# Nanobody design against PTS sugar transporter subunit IIA

A binder at this site has to cover greasy helix and loop surface while accommodating the acidic and basic side chains scattered around it. The target is PTS sugar transporter subunit IIA from Bacillota, and the binder is a 123-residue nanobody.

Target sequence: MLESMDLKNVINRENVLVDIEGTTKEEVLKALCNQLFNTGYINDVDDFYADVLAREEEGLTGLGKGIAIPHGKSESVINTTIAIGKTKQPIEWGSLDDKPVEVILLFAVKNSDATTTHIKLLQKVAIMLADDEFLVALQKAENEDELFGMITQRD

Starting nanobody: QVKLEESGGGSVQAGGSLRLSCAASGHINFILEMGWFRQVPGKEREGVARIVVAKGTTWYADSVRDRFTISQDNAKNTVYLQMNSLKLEDTAIYYCTLIRLKGLDSGRFELVWGQGTQVTVSS

Predicted complex (target, then binder):
């Protein structure tokens, strides 16, 4: 059960990656899924990855302004969390402004946590990411510690 | 389904002012952002101003900064664009926009457009 709205309780620093080399949405999502597996947050990369891709087909997860917040929800998720990626180059993504994406917040949702709390977490993150000054700061982050701190301490 | 109704457009002399309004109705659960785009014939739509509904933080295109002000009345789900010191190049169709989260389990965004209102600035 996800009991905290505080992002520092949901996000593990080890699931924050910068300079992701992928050139496609699929490669970037797979890199984040692999990291979630390596840190024990998911137990089946292919199952979770397939769910994320299926949800990408249901609608746009790119908010615009270089940001996407894709989702996976499956029995493979051990603990609900958010993996954060910053790519080395802009990636074509389904976005509201039809522009490429550089910062990805991938939600990994445990099936038993699919409640109003999860939806409120998504709303909180979306509000934070809509702030243009904050987005400029995110684009300038050079390492995982900076990116993690900006997202979790802004809360 | 969300509907956006714009009003307040019209003709004005350069240096004048206009105030646009946009009221949202329908499925207006969690609105993230409301704003304005404009389109000059033969050109792509461009963002003008937007406001993050929950926080009230604003953004402006450089071409309108310090001349245009976006504000909101959350009780009426309405945003306003006060346009001062209008220039000939501000002539365009102005579209109200709204971004919301759609669905119960969703990271899915929806962008809704109004029908547009003409603003014409003459010398």
């Amino acid at each position: 059960m996800l009991e905290s709205m505080d992002l520092k309780n949901v996000i593990n620093r080890e699931n924050v990656l910068v300079d992701i080399e992928g050139t496609t949405k699929e490669e970037v999502l797979k890199a984040l899924c692999n990291q979630l597996f390596n840190t024990g947050y998911i137990n089946d990369v292919d199952d979770f990855y397939a769910d994320v891709l299926a949800r990408e087909e249901e609608g746009l997860t790119g908010l615009g302004k270089g940001i996407a917040i894709p989702h996976g929800k499956s029995e493979s998720v051990i603990n609900t969390t958010i993996a954060i990626g910053k790519t080395k180059q802009p990636i074509e993504w389904g976005s509201l402004d039809d522009k490429p994406v550089e910062v990805i917040l991938l939600f990994a949702v445990k099936n038993s946590d699919a409640t109003t709390t999860h939806i409120k977490l998504l709303q909180k993150v979306a509000i934070m990411l809509a702030d243009d000054e904050f987005l400029v700061a995110l684009q300038k982050a050079e390492n995982e510690d900076e990116l993690f701190g900006m997202i979790t301490q802004r809360d | 389904q969300v509907k956006l109704e714009e009003s307040g457009g019209g003709s004005v002399q350069a240096g004048g002012s206009l105030r646009l309004s946009c009221a949202a109705s329908g499925h207006i659960n969690f609105i993230l952002e409301m704003g304005w785009f404009r389109q000059v014939p033969g050109k792509e739509r461009e963002g003008v101003a937007r406001i993050v509904v929950a926080k009230g933080t604003t953004w402006y295109a450089d071409s309108v900064r310090d001349r245009f002000t976006i504000s909101q009345d959350n009780a009426k789900n309405t945003v306003y664009l006060q346009m001062n010191s209008l220039k000939l190049e501000d002539t365009a169709i102005y579209y109200c926009t709204l971004i919301r989260l759609k669905g119960l389990d969703s990271g899915r965004f929806e962008l809704v457009w109004g029908q547009g209102t003409q603003v014409t600035v003459s010398s």

All structures and binding outcomes here are computed, not measured. Numbering is sequential along each chain and follows no antibody scheme. Each trial makes one or more swaps in the parent sequence, meaning the best design so far, and is compared with it.

## Trial 1: G107L

Binder Gly107, in CDR3, grazes the target's Leu60, Thr61, Ile69, His71 and Leu122. All told, the G107L variant is predicted to bind far more weakly. It has no reliable pose, so new contacts cannot be assigned. The loop, with its present neighboring residues, may not accommodate leucine here. The swap is dropped.

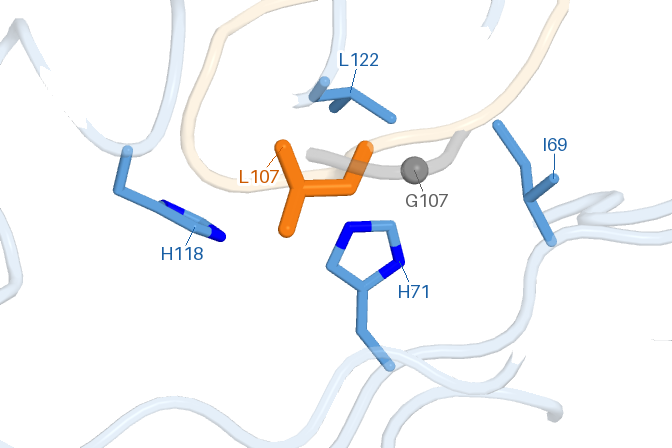
G107L laid onto the parent's pose near target Ile69, His71, His118 and Leu122, with the old side chain gray, the new one orange and target residues blue. Dashes in these pictures mark polar contacts in a single prediction; the text counts only contacts that most of the models share.

## Trial 2: F109M

Binder Phe109, also in CDR3, packs against target Thr61, Gly62, Leu63, Ile69 and Leu96, and forms a backbone-to-backbone hydrogen bond with Leu60. If the binder takes on F109M, its engagement will likely be severely impaired. No dependable pose emerges. A flexible methionine probably cannot fill this nonpolar patch as a flat ring does, and Phe109 stays.

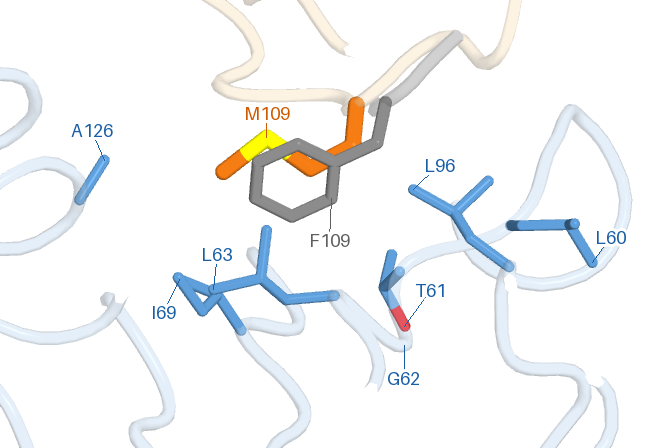
F109M with target Leu60, Thr61, Gly62, Leu63, Ile69, Leu96 and Ala126.

## Trial 3: R108Q

Binder Arg108 lies against target Glu58 and Gly59 in the CDR3 contact. Judged against the parent sequence, the R108Q variant's predicted hold is firmer. Glutamine keeps those contacts, adds Leu60 and hydrogen-bonds to the backbone of target Arg55. The new bond may help, as may removing a positive charge near Arg55. R108Q is carried forward.

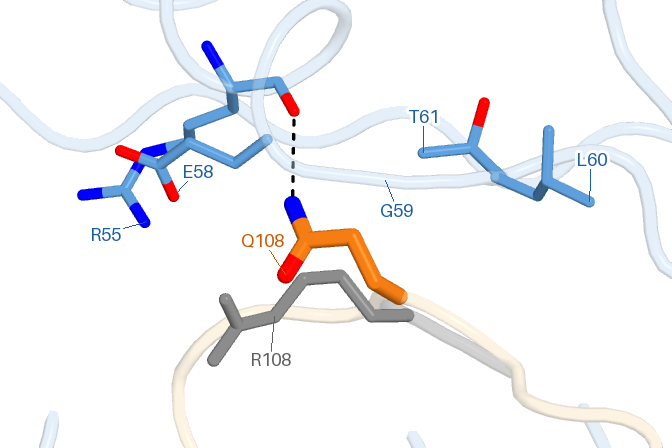
R108Q with target Arg55, Glu58, Gly59, Leu60 and Thr61.

## Trial 4: F30P

In CDR1, binder Phe30 rests on the target's helical residues Gln123 and Ile127. The predicted effect of F30P is unfavorable for binding. Proline only brushes Gln123 and no longer reaches Ile127, which suggests that the ring's coverage of the helix is useful. The parent sequence is unchanged.

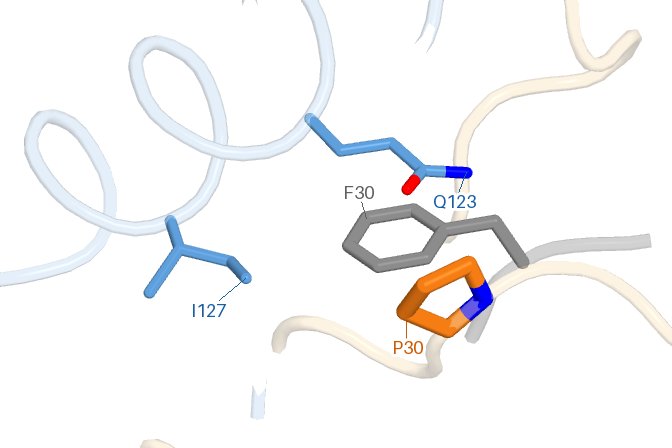
F30P with target Gln123 and Ile127.

## Trial 5: L111R

Binder Leu111, late in CDR3, packs against target Leu96. Overall, the L111R variant is expected to bind more strongly. Arginine makes only glancing contact with Leu96, so the contacts do not explain the gain. L111R joins R108Q in the parent sequence.

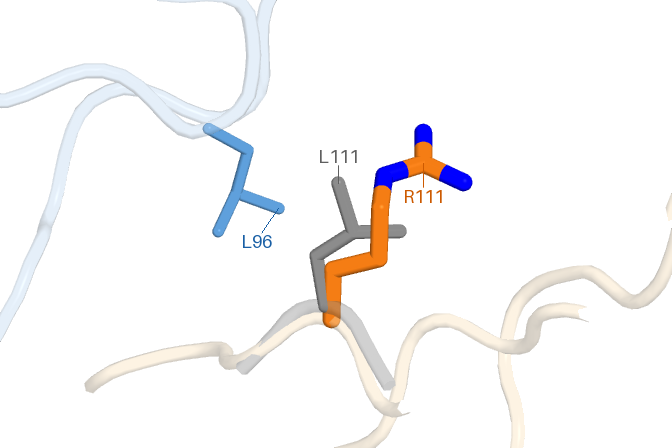
L111R with target Leu96.

## Trial 6: G103D, G107L and Q108E

These swaps all fall in the binder's CDR3. Gly103 has no stable target contact, and Gly107 skims target Ile69, His71 and Leu122. Gln108 hydrogen-bonds to the target's Arg55 backbone and packs on Glu58, Gly59 and Leu60. With all three swaps, engagement will likely be enhanced.

Leu107 now packs against target His118, Ile119 and Leu122, Glu108 keeps only Gly59, and Asp103 makes no lasting contact. Binder Ser106 gains a backbone hydrogen bond with target Arg55. Binder Phe109 gains packing on Ile69 but loses its bond to Leu60, while binder Leu101 leaves Leu122.

The loop appears to reseat with leucine against a largely nonpolar helix surface, though no single swap can be credited. G107L alone fares badly in trial 1, so its effect evidently depends on the surrounding sequence. All three swaps are carried forward.

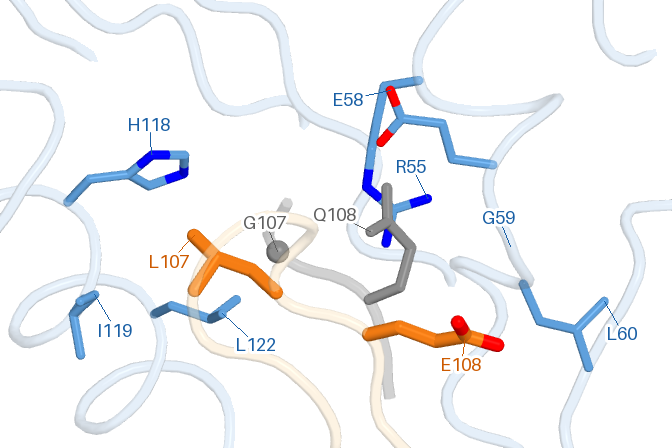
Q108E and G107L with target Arg55, Glu58, Gly59, Leu60, His118, Ile119 and Leu122.

## Trial 7: F109Y

Binder Phe109 now sits among target Leu63, Ile69, Leu122 and Ala126. Compared with the parent sequence, the F109Y variant's modelled hold is much looser, and no trustworthy pose is found. Tyrosine adds only a hydroxyl, which may lack room or a polar partner here. Together with F109M, this suggests a close fit to phenylalanine, which is kept.

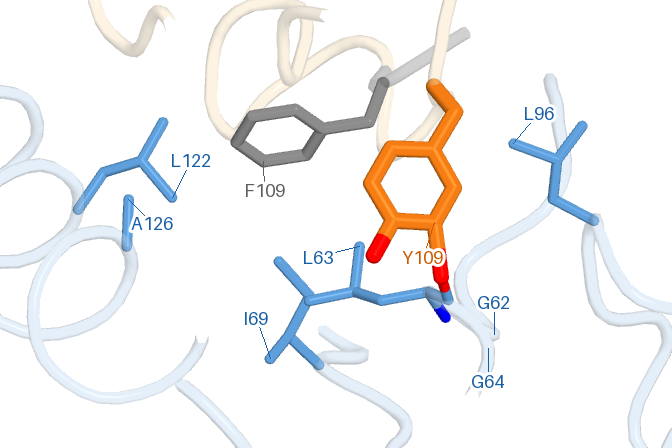
F109Y with target Gly62, Leu63, Gly64, Ile69, Leu96, Leu122 and Ala126.

## Trial 8: S106R

Binder Ser106, in CDR3, has a backbone hydrogen bond with target Arg55. The computed effect of S106R is strongly unfavorable for binding. The variant has no well-defined pose. A bulky cation beside Arg55 could cause crowding or repulsion, and the swap is discarded.

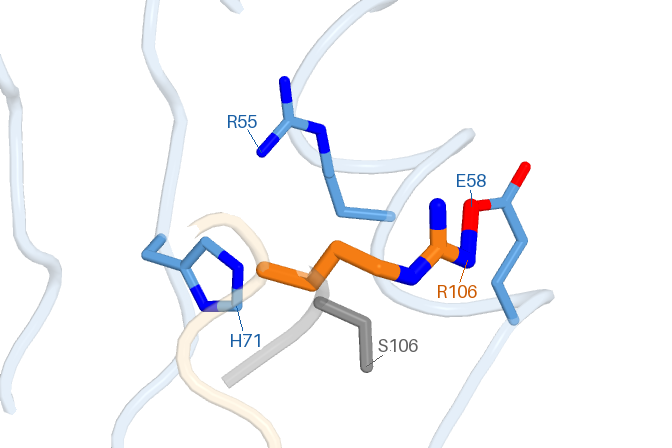
S106R with target Arg55, Glu58 and His71.

## Trial 9: R111S

Binder Arg111 only grazes target Leu96. On balance, the R111S variant is predicted to bind much more weakly, with no reliable pose. So light a contact does not account for this. Since leucine also supports a pose, a long side chain here may help shape CDR3. Arg111 stays.

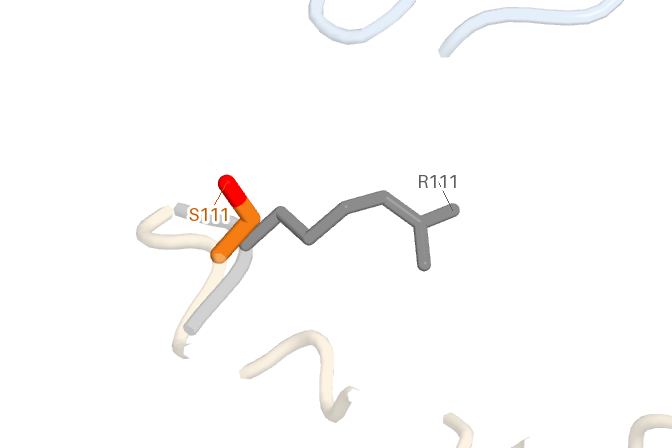
R111S laid onto the parent's pose, with no target residue close enough to be drawn.

## Trial 10: E108M

Binder Glu108 packs against target Gly59. If the binder takes on E108M, its engagement will likely be preserved at about the same level. Methionine touches target Arg55, Gly59 and Thr61, while binder Ser106 loses its bond with Arg55. The extra packing may offset that loss, and a negative charge seems unnecessary here. With no clear gain, the parent sequence keeps Glu108.

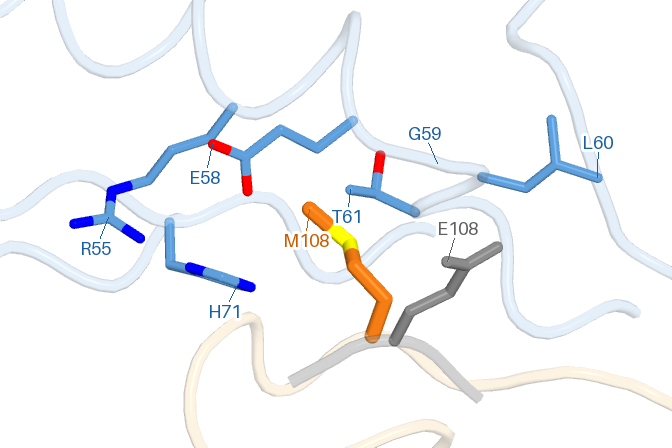
E108M with target Arg55, Glu58, Gly59, Leu60, Thr61 and His71.

## Trial 11: A54P, I99L and L107P

Binder Ala54, in CDR2, touches target Ile127. In CDR3, Ile99 packs on target Leu96, and Leu107 on His118, Ile119 and Leu122. Against the parent sequence, this variant's predicted hold is far looser. No credible pose remains. Prolines restrict the backbone and might distort either loop, but the three effects cannot be separated. None is kept.

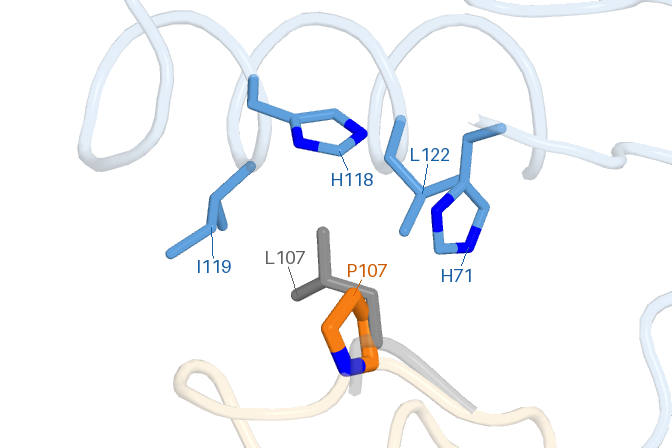
L107P laid onto the parent's pose near target His71, His118, Ile119 and Leu122.

## Trial 12: V52P

Binder Val52, in CDR2, packs against target Ala130. The modelled effect of V52P is highly unfavorable for binding, and no settled pose is obtained. Proline lacks a backbone NH and may disturb the shape of CDR2, displacing neighboring contacts as well. Val52 is retained.

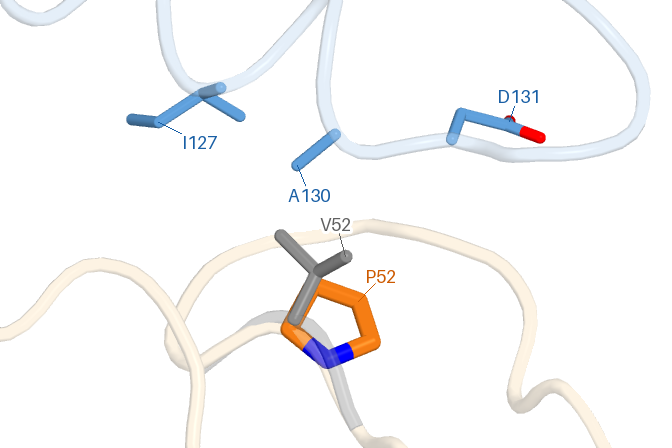
V52P laid onto the parent's pose near target Ile127, Ala130 and Asp131.

## Trial 13: D103G, L107G and E108S

Binder Asp103 has no stable contact, Leu107 packs on target His118, Ile119 and Leu122, and Glu108 touches Gly59. All told, the variant with these three swaps is expected to bind more weakly.

Gly107 makes a backbone hydrogen bond with target His71 but gives up the helix packing. Ser108 still touches Gly59, Gly103 has no steady partner, and binder Ser106 loses its bond with Arg55. The lost leucine packing is a plausible cause, though it is not isolated. The parent sequence stands.

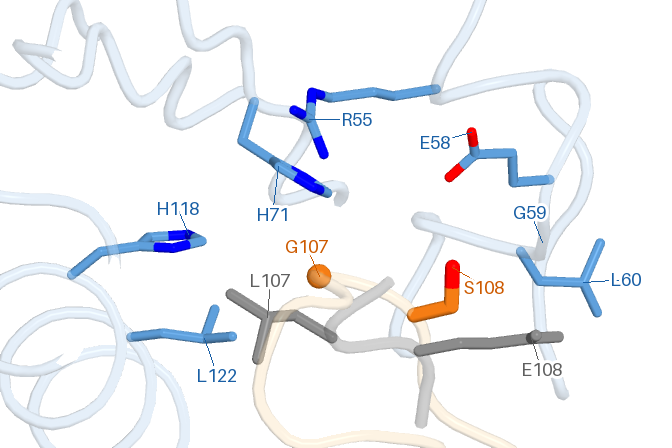
L107G and E108S with target Arg55, Glu58, Gly59, Leu60, His71, His118 and Leu122.

## Trial 14: R50S

Binder Arg50, in CDR2, forms a salt bridge with target Asp132 while lying close to the like charge of Lys65. With R50S, engagement will likely be badly impaired. The variant lacks a convincing pose. The salt bridge is probably worth more than any relief from repulsion by Lys65, which binder Glu33 already pairs with. Arg50 stays.

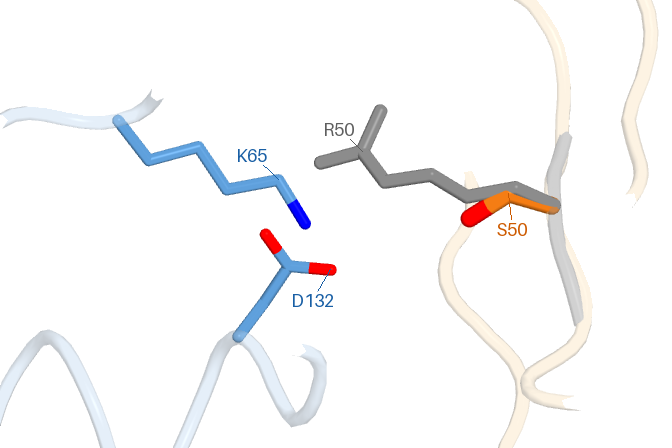
R50S laid onto the parent's pose near target Lys65 and Asp132.

## Trial 15: F30L

Binder Phe30 covers target Gln123 and Ile127. Relative to the parent sequence, the F30L variant's computed hold is much looser, with no dependable pose. As proline also does worse, the aromatic ring may matter more than nonpolar character alone. The swap is dropped.

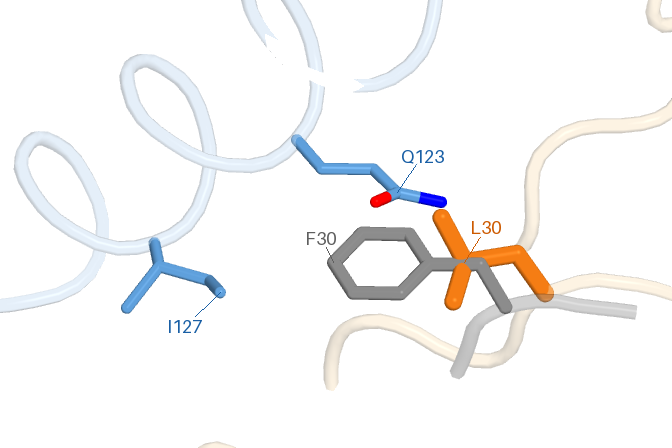
F30L with target Gln123 and Ile127.

## Trial 16: F30S, R50Y and L107S

Binder Phe30 packs on target Gln123 and Ile127, Arg50 pairs with Asp132 near Lys65, and Leu107 lies against His118, Ile119 and Leu122. The predicted effect of these three swaps is strongly unfavorable for binding.

Ser30 hydrogen-bonds to Gln123, Tyr50 packs on and hydrogen-bonds to Lys65 and Asp132, and Ser107 retains only Leu122. Binder Thr57 gains contact with target Asp131. However, binder Leu32 leaves Ala130, Lys55 leaves Ile127, and Ser106 loses its bond with Arg55. The new hydrogen bonds apparently cannot replace the lost packing and salt bridge, although each swap's share is unknown. None is carried forward.

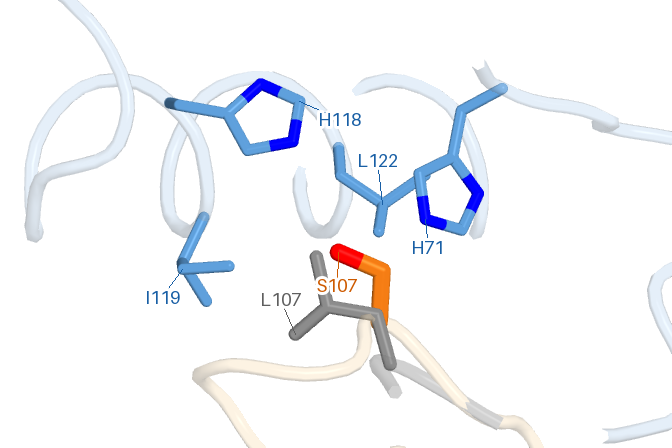
L107S with target His71, His118, Ile119 and Leu122.

## Trial 17: D103G, L107W and E108T

Binder Asp103 again has no steady partner, Leu107 packs on target His118, Ile119 and Leu122, and Glu108 on Gly59. Taken together, these swaps give a variant predicted to bind more weakly.

Trp107 keeps leucine's contacts and also reaches His71 and the target's own Phe107 and Val109. Thr108 touches Gly59 and Leu60, and Gly103 remains without stable contact. Binder Leu101 gains target Ile119, while Ser106 loses its bond with Arg55. Broader contact does not bring a better outcome. Tryptophan may strain the loop, or the loss of the two acidic residues, shared with trial 13, may matter. The parent sequence is unchanged.

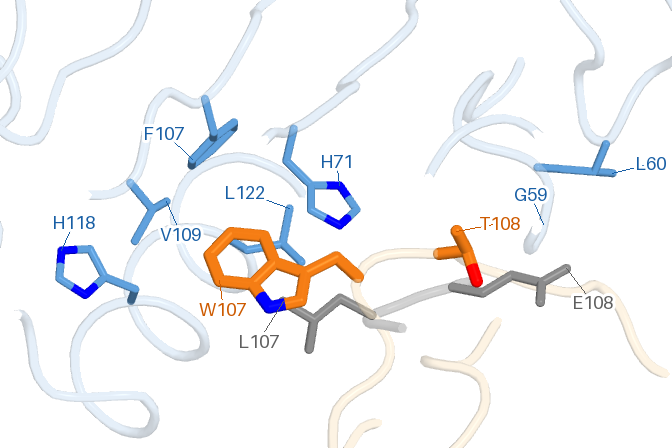
L107W and E108T with target Gly59, Leu60, His71, Phe107, Val109, His118 and Leu122.

## The resulting design

The best design overall comes from trial 6 and differs from the start by G103D, G107L, R108E and L111R, all in CDR3. It is predicted to bind far better than the starting nanobody, with a confidently modelled interface.

Final nanobody: QVKLEESGGGSVQAGGSLRLSCAASGHINFILEMGWFRQVPGKEREGVARIVVAKGTTWYADSVRDRFTISQDNAKNTVYLQMNSLKLEDTAIYYCTLIRLKDLDSLEFERVWGQGTQVTVSS

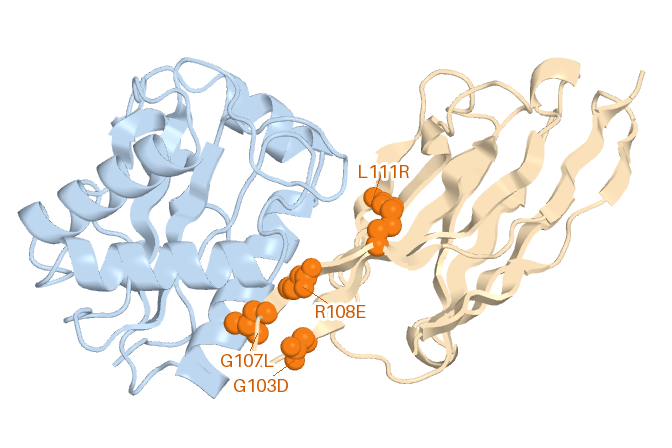
The whole final complex, with the target pale blue, the binder pale orange and side chains that differ from the start as orange spheres.

## What this target wants from a binder

The predictions favor close nonpolar packing with charge pairs alongside. Binder position 109 suits phenylalanine against target Leu63, Ile69, Leu122 and Ala126, and position 30 suits phenylalanine over Gln123 and Ile127. Leucine at 107 fits against His118, Ile119 and Leu122, but is favored only in the design that also carries Asp103, Glu108 and Arg111. Binder Leu32, Val52, Ala54, Trp59, Ile99 and Leu104 extend the modelled packing.

Binder Arg50 is favored opposite target Asp132. The model also pairs binder Glu33 with Lys65 and binder Lys55 with Asp155, though neither is varied. Position 108 is more tolerant: glutamine improves on arginine, and methionine matches glutamate. Position 111 does best with arginine, for reasons the contacts leave open.

The predictions argue against methionine or tyrosine at 109, leucine or proline at 30, proline at 52, arginine at 106, and serine at 50 or 111. They also caution against judging a swap by added contacts alone, or apart from the rest of its loop.